# Designing an antibody Fv against the HigB toxin

The target is a HigB family toxin from an Acinetobacter type II toxin-antitoxin system.

Target sequence: MRLLGRINRNHLSDVALKWISIFENEVTQTSWRRPEDIFKMYPRMEYLQKNIYRIPILDTNLHLILKICLANEIVVIKEVKSLN

Starting Fv, numbered sequentially along each chain: VH: EVQLVESGGGLVKPGGSLRLSCAASGFDFSDYHMSWVRQTPEKRLEWVATIEAPRGIRYFPDSVQGRFTISRDNAKNSLYLQMNSLRAEDTAVYYCARIDYEDYEKIYSSWGQGTTVTVSS VL: DIVMTQTPLSLSVTPGQPASISCKSSQSSVYSGGNSYVNWYLQKPGQSPQLLIYLTSKRFSGVPDRFSGSGSGTDFTLKISRVEAEDVGVYYCLQFLGYLATFGGGTKVEIK

In silico complex, binder last:
């Protein structure tokens, strides 16, 4: 997948930043064709709506918010969001 | 215009079964998570079931787990609730509700008119 | 189990008077230091529930500014600054925790 977008990395722990770096590298080395391919690779990924996905960062309340355009093989990193 | 129309309610004896339907129109049904929510005669609202899109993962409270099944047919824009082993406490108006997201948090954005299920001897 | 305790069970209000409805959750957030959010719904007589307030304090589109929501942690409040005849019905708070949806017991608002 081609990875686009950036996030504010201020106030993220070193462990969270390392996890995000590993996630980014894994995404650039894969090619998803169907939504099932995403969930096989990342079982904790959640679909919201309108091609917006979210995945928890480790066991924290922080989530990485993504837009995934399968037709163009693009993943856009939208933000890191603290969820309840 | 978003529309949700429930059907299939009726009078059933304890231990019986019913299948409820919800017809959706005015939106891309296959893109939305859907719930059933019931309203008791005492006017309490109780969540009954959720089915996710696109994977179809299903969630239930303990009170109906193993007795109720939720399903969807995206080609027919339809949501279903199969209710088995019905009890008097299952007597309610059953609504289908569409899940939407605001600032990545869930809301129920649209509700149907409801269909009445009465479980009585 | 998560319980949403809503008080009072009923209100009888003279038109133009304020009203206040409380909702208390047995559980705040699944995360340390996080806040819970609640949504508020109104069911008018003979109608389905309709959204008034989301994310604790944000008014949904078309909702009059006499409705306001507040709260944090486990304690949440809906206020109606001046109750009108069209505000009669049953009010519900709702909390989502993951896939769990938990409603308060409801508050019936009437005009006296």
């Amino acid at each position: 997948m081609r990875l686009l977008g950036r996030i504010n990395r201020n106030h993220l722990s070193d462990v969270a930043l390392k996890w995000i770096s590993i996630f980014e590298n894994e995404v650039t080395q894969t090619s998803w064709r169907r939504p099932e391919d995403i969930f096989k690779m990342y079982p904790r990924m959640e679909y919201l709506q309108k091609n917006i996905y979210r995945i928890p960062i480790l066991d924290t309340n922080l989530h990485l918010i993504l837009k995934i355009c399968l037709a163009n093989e693009i993943v856009v990193i939208k933000e890191v969001k603290s969820l309840n | 215009e978003v529309q949700l129309v429930e059907s299939g309610g009726g009078l059933v004896k304890p231990g019986g079964s019913l299948r409820l339907s919800c017809a959706a129109s005015g939106f891309d049904f296959s893109d939305y998570h859907m719930s059933w929510v019931r309203q008791t005669p005492e006017k309490r609202l109780e969540w009954v079931a959720t089915i996710e899109a696109p994977r179809g993962i299903r969630y239930f409270p303990d009170s109906v787990q193993g007795r109720f099944t939720i399903s969807r047919d995206n080609a027919k824009n339809s949501l279903y609730l199969q209710m088995n082993s019905l009890r008097a406490e299952d007597t309610a108006v059953y609504y289908c509700a569409r899940i939407d997201y605001e600032d990545y948090e869930k809301i129920y954005s649209s509700w149907g008119q409801g269909t009445t299920v009465t479980v009585s001897s | 189990d998560i319980v949403m305790t809503q008080t009072p069970l009923s209100l009888s209000v003279t038109p133009g008077q304020p009203a206040s409805i409380s909702c208390k959750s047995s559980q705040s957030s699944v995360y340390s230091g996080g806040n819970s959010y609640v949504n508020w719904y109104l069911q008018k007589p003979g109608q389905s529930p309709q959204l008034l307030i989301y994310l604790t304090s944000k008014r949904f589109s078309g909702v009059p500014d006499r409705f306001s929501g507040s709260g944090s942690g486990t304690d949440f409040t809906l206020k109606i600054s001046r109750v009108e005849a069209e505000d009669v019905g049953v009010y519900y708070c709702l909390q989502f925790l993951g896939y769990l949806a938990t409603f308060g017991g409801g508050t019936k608002v009437e005009i006296k």

Every structure and binding outcome here is predicted by computation, not measured.

## 1. VH Y101G + VL V30H

Which way, if any, does VH Y101G + VL V30H move predicted binding?

Result: Sharply downward from the starting design, our first reference. VH Tyr101 in CDR-H3 rests against target Leu48 and Gln49, while VL Val30 in CDR-L1 only grazes target Asn84. The candidate cannot be placed reliably on the target. Losing the ring is a plausible cause, but the two mutations cannot be separated.

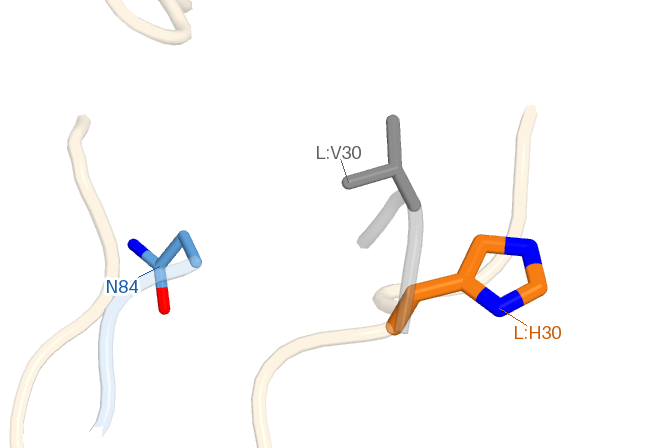
VL V30H near target Asn84, overlaid on the reference pose, with the old side chain gray, the new one orange and target residues blue. The close-ups each come from a single predicted structure, whose polar contacts are dashed; a bond that most other predictions lack is treated as absent in the text.

## 2. VL Y31T + N35K

Is VL Y31T + N35K a help, a hindrance or neither?

Result: A predicted help, and this candidate becomes the reference. In CDR-L1, Thr31 gives up the tyrosine's packing against target Thr60, Asn61, His63, Leu83 and Asn84, while Lys35 keeps a backbone hydrogen bond to Asn84. VH Tyr104 now reaches target Leu83, and a salt bridge from VH Lys106 to target Glu46 appears as one from VH Asp103 to target Lys81 disappears. CDR-H3 may settle better, though neither mutation can be credited alone.

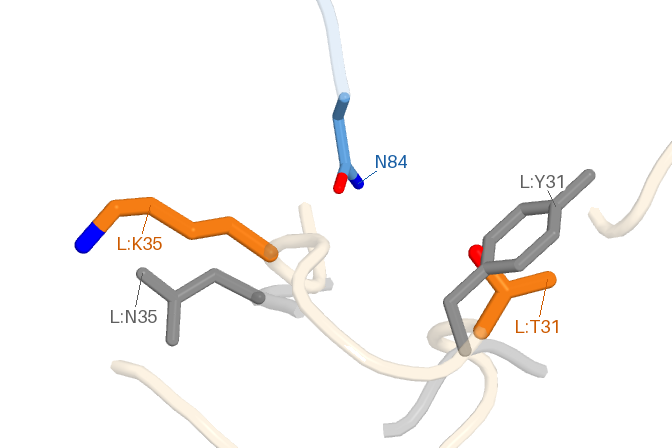
VL Y31T + N35K near target Asn84, with the old binder overlaid on the new pose.

## 3. VH R55D

How does VH R55D affect the bound state?

Result: The modelled complex is destabilised. Arg55 in CDR-H2 lies against target Glu36 and Phe39. Aspartate makes no lasting contact, and neighbouring VH Pro54 loses its packing on target Phe39 and Tyr47. A short, acidic side chain probably suits this spot near a glutamate poorly.

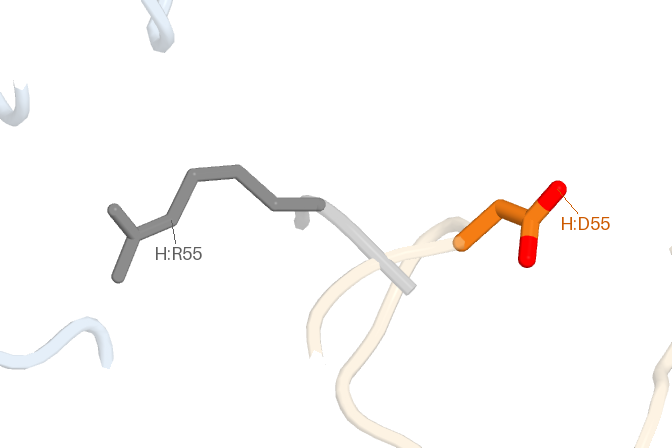
VH R55D, with the old binder overlaid on the new pose and no target residue close enough to draw.

## 4. VH Y101I

Does VH Y101I retain, exceed or fall short of the reference's predicted binding?

Result: It falls far short. Tyr101 packs against target Leu48 and Gln49, and its backbone hydrogen-bonds to Gln49. With isoleucine, no dependable binding pose emerges. Hydrophobicity alone seems insufficient, perhaps because a branched side chain cannot mimic the flat ring.

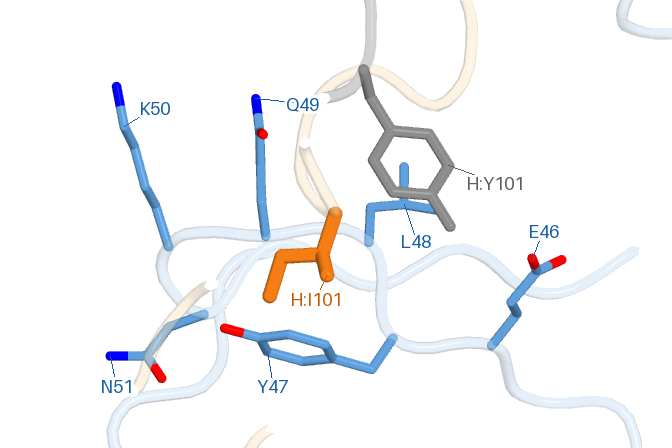
VH Y101I overlaid on the reference pose, beside target residues Glu46 through Asn51.

## 5. VL Y37F

Should VL Y37F be avoided?

Result: Not necessarily; it is predicted to be neutral, and the reference stands. Both rings pack against target Asn84 from CDR-L1, so the hydroxyl appears dispensable.

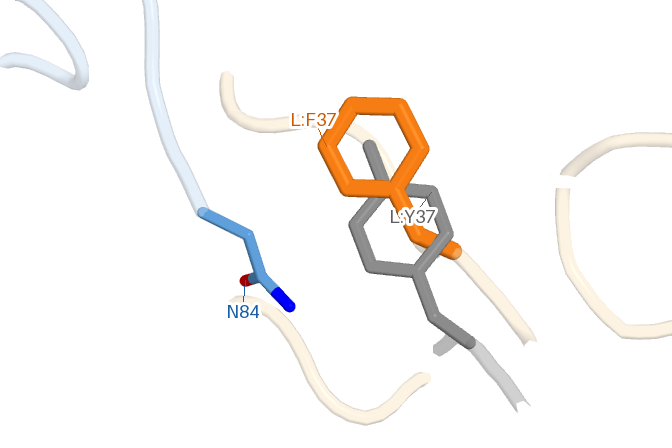
VL Y37F beside target Asn84.

## 6. VH I57T

Would the binder hold the target more firmly with VH I57T?

Result: No, about as firmly in the model. Neither side chain at this CDR-H2 position keeps contact with the target. Elsewhere, VH Arg55 gains a hydrogen bond to the backbone of target Pro43 and the VH Asp103 salt bridge returns. However, VH Lys106 nears the like-charged target Arg54, and VL Tyr37 leaves target Asn84.

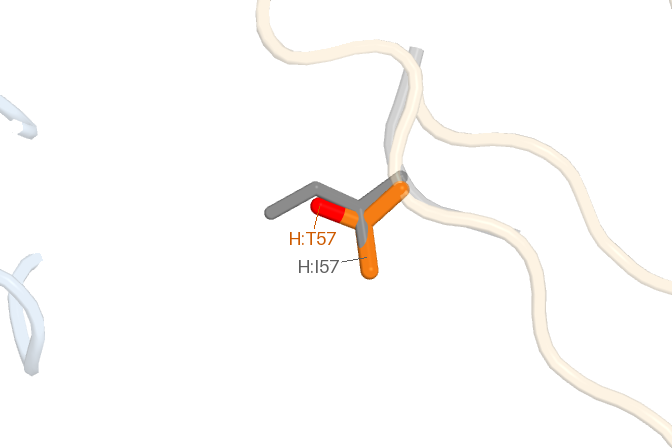
VH I57T, with the old binder overlaid on the new pose and no target residue within drawing range.

## 7. VH D31G

In what direction does VH D31G shift predicted binding?

Result: It stays put. Asp31 in CDR-H1 hydrogen-bonds through its backbone to target Tyr47 and to the backbone of target Lys50. Glycine keeps both bonds and loses only the packing against Lys50, suggesting that the main chain does the useful work.

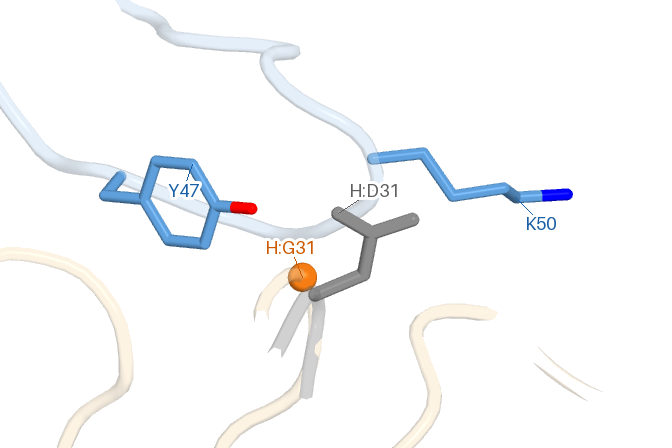
VH D31G beside target Tyr47 and Lys50.

## 8. VH P54V

What is the verdict on VH P54V: help, hindrance or neither?

Result: A help, by prediction, and it joins the two VL mutations in a new reference. Proline and valine both pack from CDR-H2 against target Pro35, Phe39 and Tyr47, so the contacts do not explain the gain. Valine may fit this hydrophobic patch more snugly or let the loop relax.

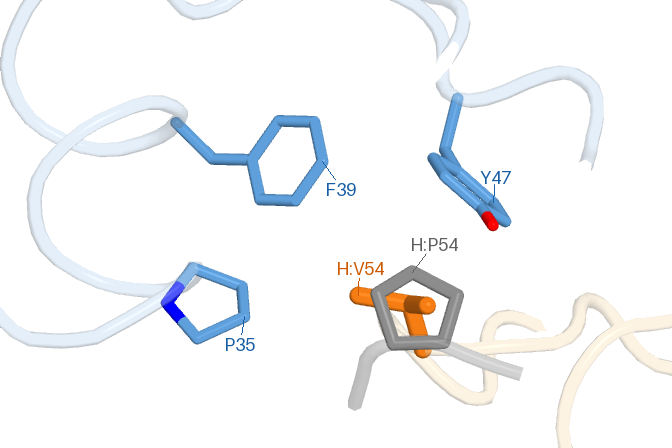
VH P54V beside target Pro35, Phe39 and Tyr47.

## 9. VH R55M

What does VH R55M do to the bound state?

Result: It is predicted to be destabilised. Arg55 packs on target Phe39 and hydrogen-bonds to the backbone of target Met45. Methionine touches target Pro35, Glu36 and Phe39 but loses that bond. As with aspartate, the missing positive, hydrogen-donating tip may be the cost.

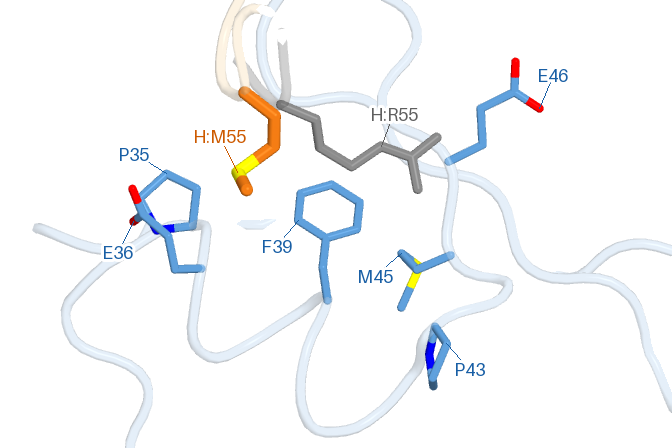
VH R55M with target Pro35, Glu36, Phe39, Pro43, Met45 and Glu46.

## 10. VH D31P + VL Y99D

Does VH D31P + VL Y99D match, exceed or fall short of the reference?

Result: Its computed binding falls far short. VH Pro31 loses the aspartate's hydrogen bonds to target Tyr47 and the Lys50 backbone, and only skims the surface. In CDR-L3, VL Tyr99 packs against and hydrogen-bonds to target Glu46, whereas Asp99 puts a negative charge beside it. VH Ala53 also loses contact with target Tyr47. Either mutation could be responsible.

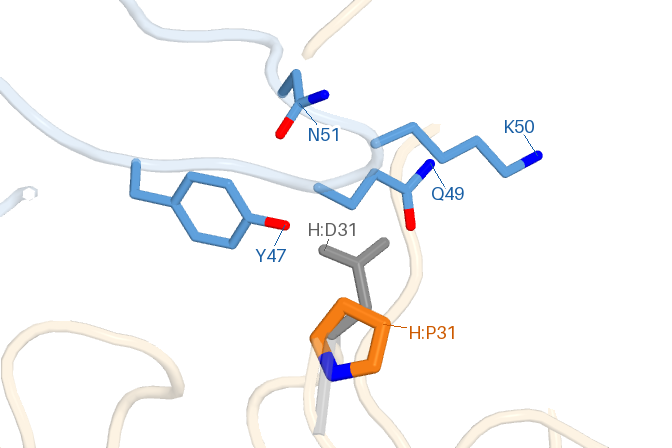
VH D31P with target Tyr47, Gln49, Lys50 and Asn51.

## 11. VH Y101N

Is VH Y101N one to avoid?

Result: Yes, predicted binding drops. Asparagine still touches target Leu48 and adds hydrogen bonds to its backbone and to target Gln49, but no longer packs against Gln49. These bonds apparently cannot replace the aromatic surface, although they may explain why the drop is smaller than with isoleucine.

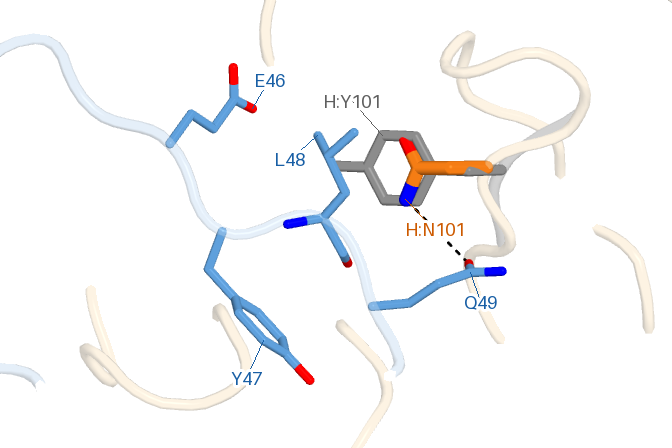
VH Y101N with target Glu46, Tyr47, Leu48 and Gln49.

## 12. VH Y104F

Would VH Y104F give a firmer hold on the target?

Result: No, the predicted hold is weaker. Tyr104 in CDR-H3 nestles among target Leu48, Ile52, Ile65, Glu79, Lys81 and Leu83, and hydrogen-bonds to Glu79. Phenylalanine loses that bond and the Ile52 contact, despite gaining a backbone hydrogen bond to target Arg54. The hydroxyl probably anchors the ring.

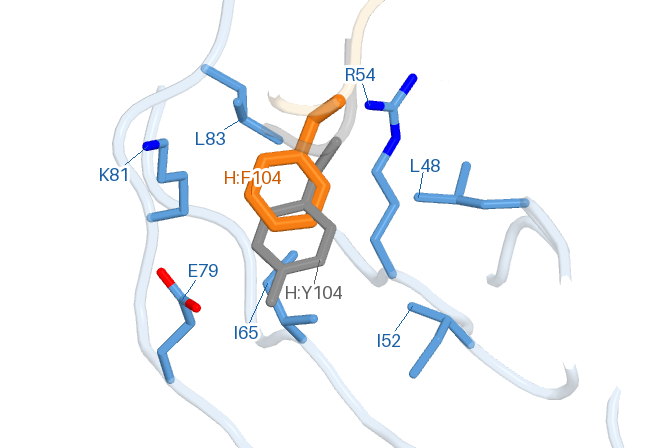
VH Y104F with target Leu48, Ile52, Arg54, Ile65, Glu79, Lys81 and Leu83.

## 13. VL Y37F

Which way does VL Y37F move predicted binding now that the reference carries VH Val54?

Result: Neither way. Both rings now only brush target Asn84, consistent with a peripheral role.

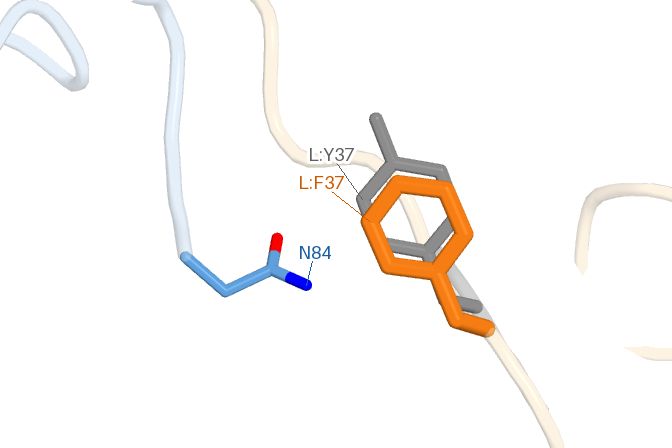
VL Y37F near target Asn84.

## 14. VH Y32E + R55K

Does VH Y32E + R55K help, hinder or do neither?

Result: Neither, according to the model. In CDR-H1, Glu32 replaces a glancing contact with target Gln49 and Lys50 with a hydrogen bond to Gln49. Lys55 keeps arginine's contacts with target Phe39 and the Met45 backbone, and also bonds to the Pro43 backbone. This fits a preference for a long, basic side chain, although the two effects could be offsetting each other.

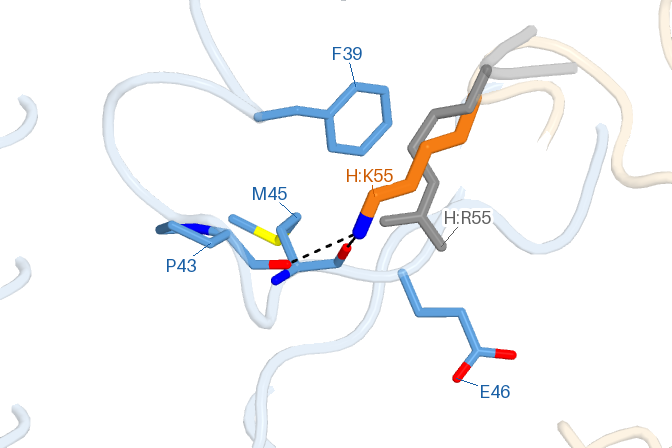
VH R55K with target Phe39, Pro43, Met45 and Glu46.

## 15. VH D100Y

How would you characterise the impact of VH D100Y on the bound state?

Result: Its predicted stability is essentially unaltered. Asp100 in CDR-H3 hydrogen-bonds to target Gln49. Tyrosine packs against Gln49 and bonds to target Lys50 instead, apparently an even trade. VH Asp31 rearranges its contacts much as it does in candidates 9, 11 and 12, so that shift alone is unlikely to explain their losses.

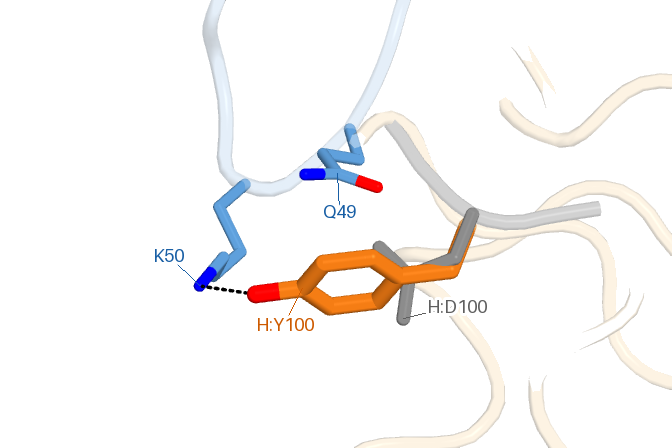
VH D100Y beside target Gln49 and Lys50.

## 16. VH D100R + E105N

Does VH D100R + E105N retain, exceed or fall short of the reference's predicted binding?

Result: It falls short. Arg100 loses the hydrogen bond to target Gln49 and scarcely reaches it. Also in CDR-H3, Glu105 packs on target Leu83 and bonds to the Asn84 backbone, whereas Asn105 makes no lasting contact. Both positions lose interactions without replacement, so either may contribute.

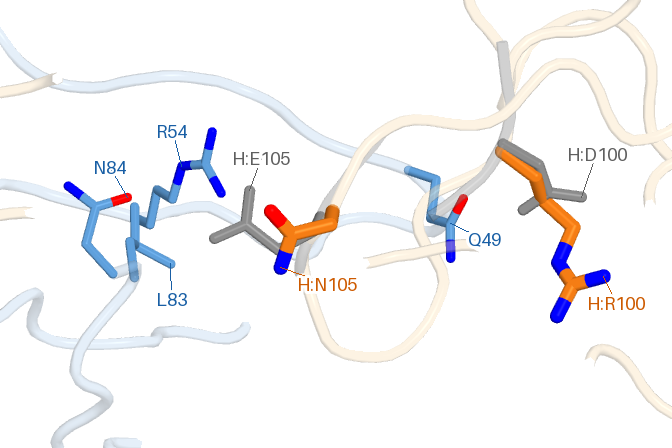
VH D100R + E105N with target Gln49, Arg54, Leu83 and Asn84.

## What this target wants from a binder

The best design is candidate 8, which carries VL Y31T + N35K and VH P54V. It is predicted to bind far better than the starting Fv, with a confidently modelled interface.

Final sequence: VH: EVQLVESGGGLVKPGGSLRLSCAASGFDFSDYHMSWVRQTPEKRLEWVATIEAVRGIRYFPDSVQGRFTISRDNAKNSLYLQMNSLRAEDTAVYYCARIDYEDYEKIYSSWGQGTTVTVSS VL: DIVMTQTPLSLSVTPGQPASISCKSSQSSVTSGGKSYVNWYLQKPGQSPQLLIYLTSKRFSGVPDRFSGSGSGTDFTLKISRVEAEDVGVYYCLQFLGYLATFGGGTKVEIK

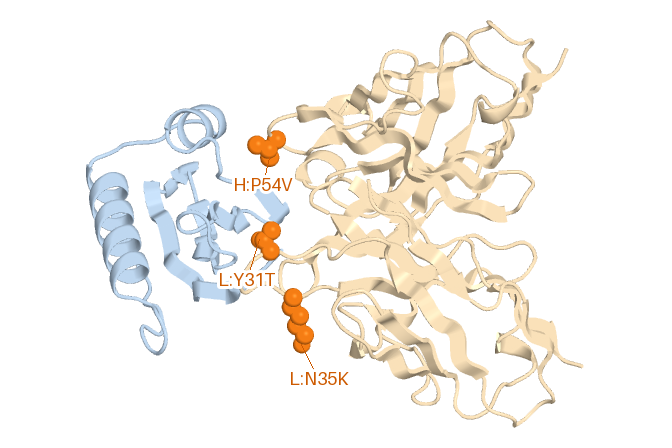
The whole final complex, with the target pale blue, the binder pale orange and side chains that differ from the start shown as orange spheres.

The predictions favor two tyrosines in CDR-H3. VH Tyr101 lays its ring against target Leu48 and Gln49, while VH Tyr104 packs around target Leu48, Ile52 and Ile65 and offers its hydroxyl to Glu79. In CDR-H2, they favor valine over proline at VH 54, against target Pro35, Phe39 and Tyr47. Beside it, VH 55 appears to need a long, basic side chain that reaches the target backbone. In CDR-L1, VL Thr31 and Lys35 are favored as a pair.

VH His33 bonds to the backbone of target Tyr47 and Leu48, and VH Lys106 pairs with target Glu46, though neither is tested by mutation. There is latitude for glycine at VH 31, threonine at VH 57, tyrosine at VH 100 and phenylalanine at VL 37.

The predictions argue against replacing either key tyrosine, or putting aspartate or methionine at VH 55. On evidence from paired mutations only, they also discourage proline at VH 31, an acid at VL 99 facing target Glu46, and giving up the hydrogen bonds at VH 100 and 105.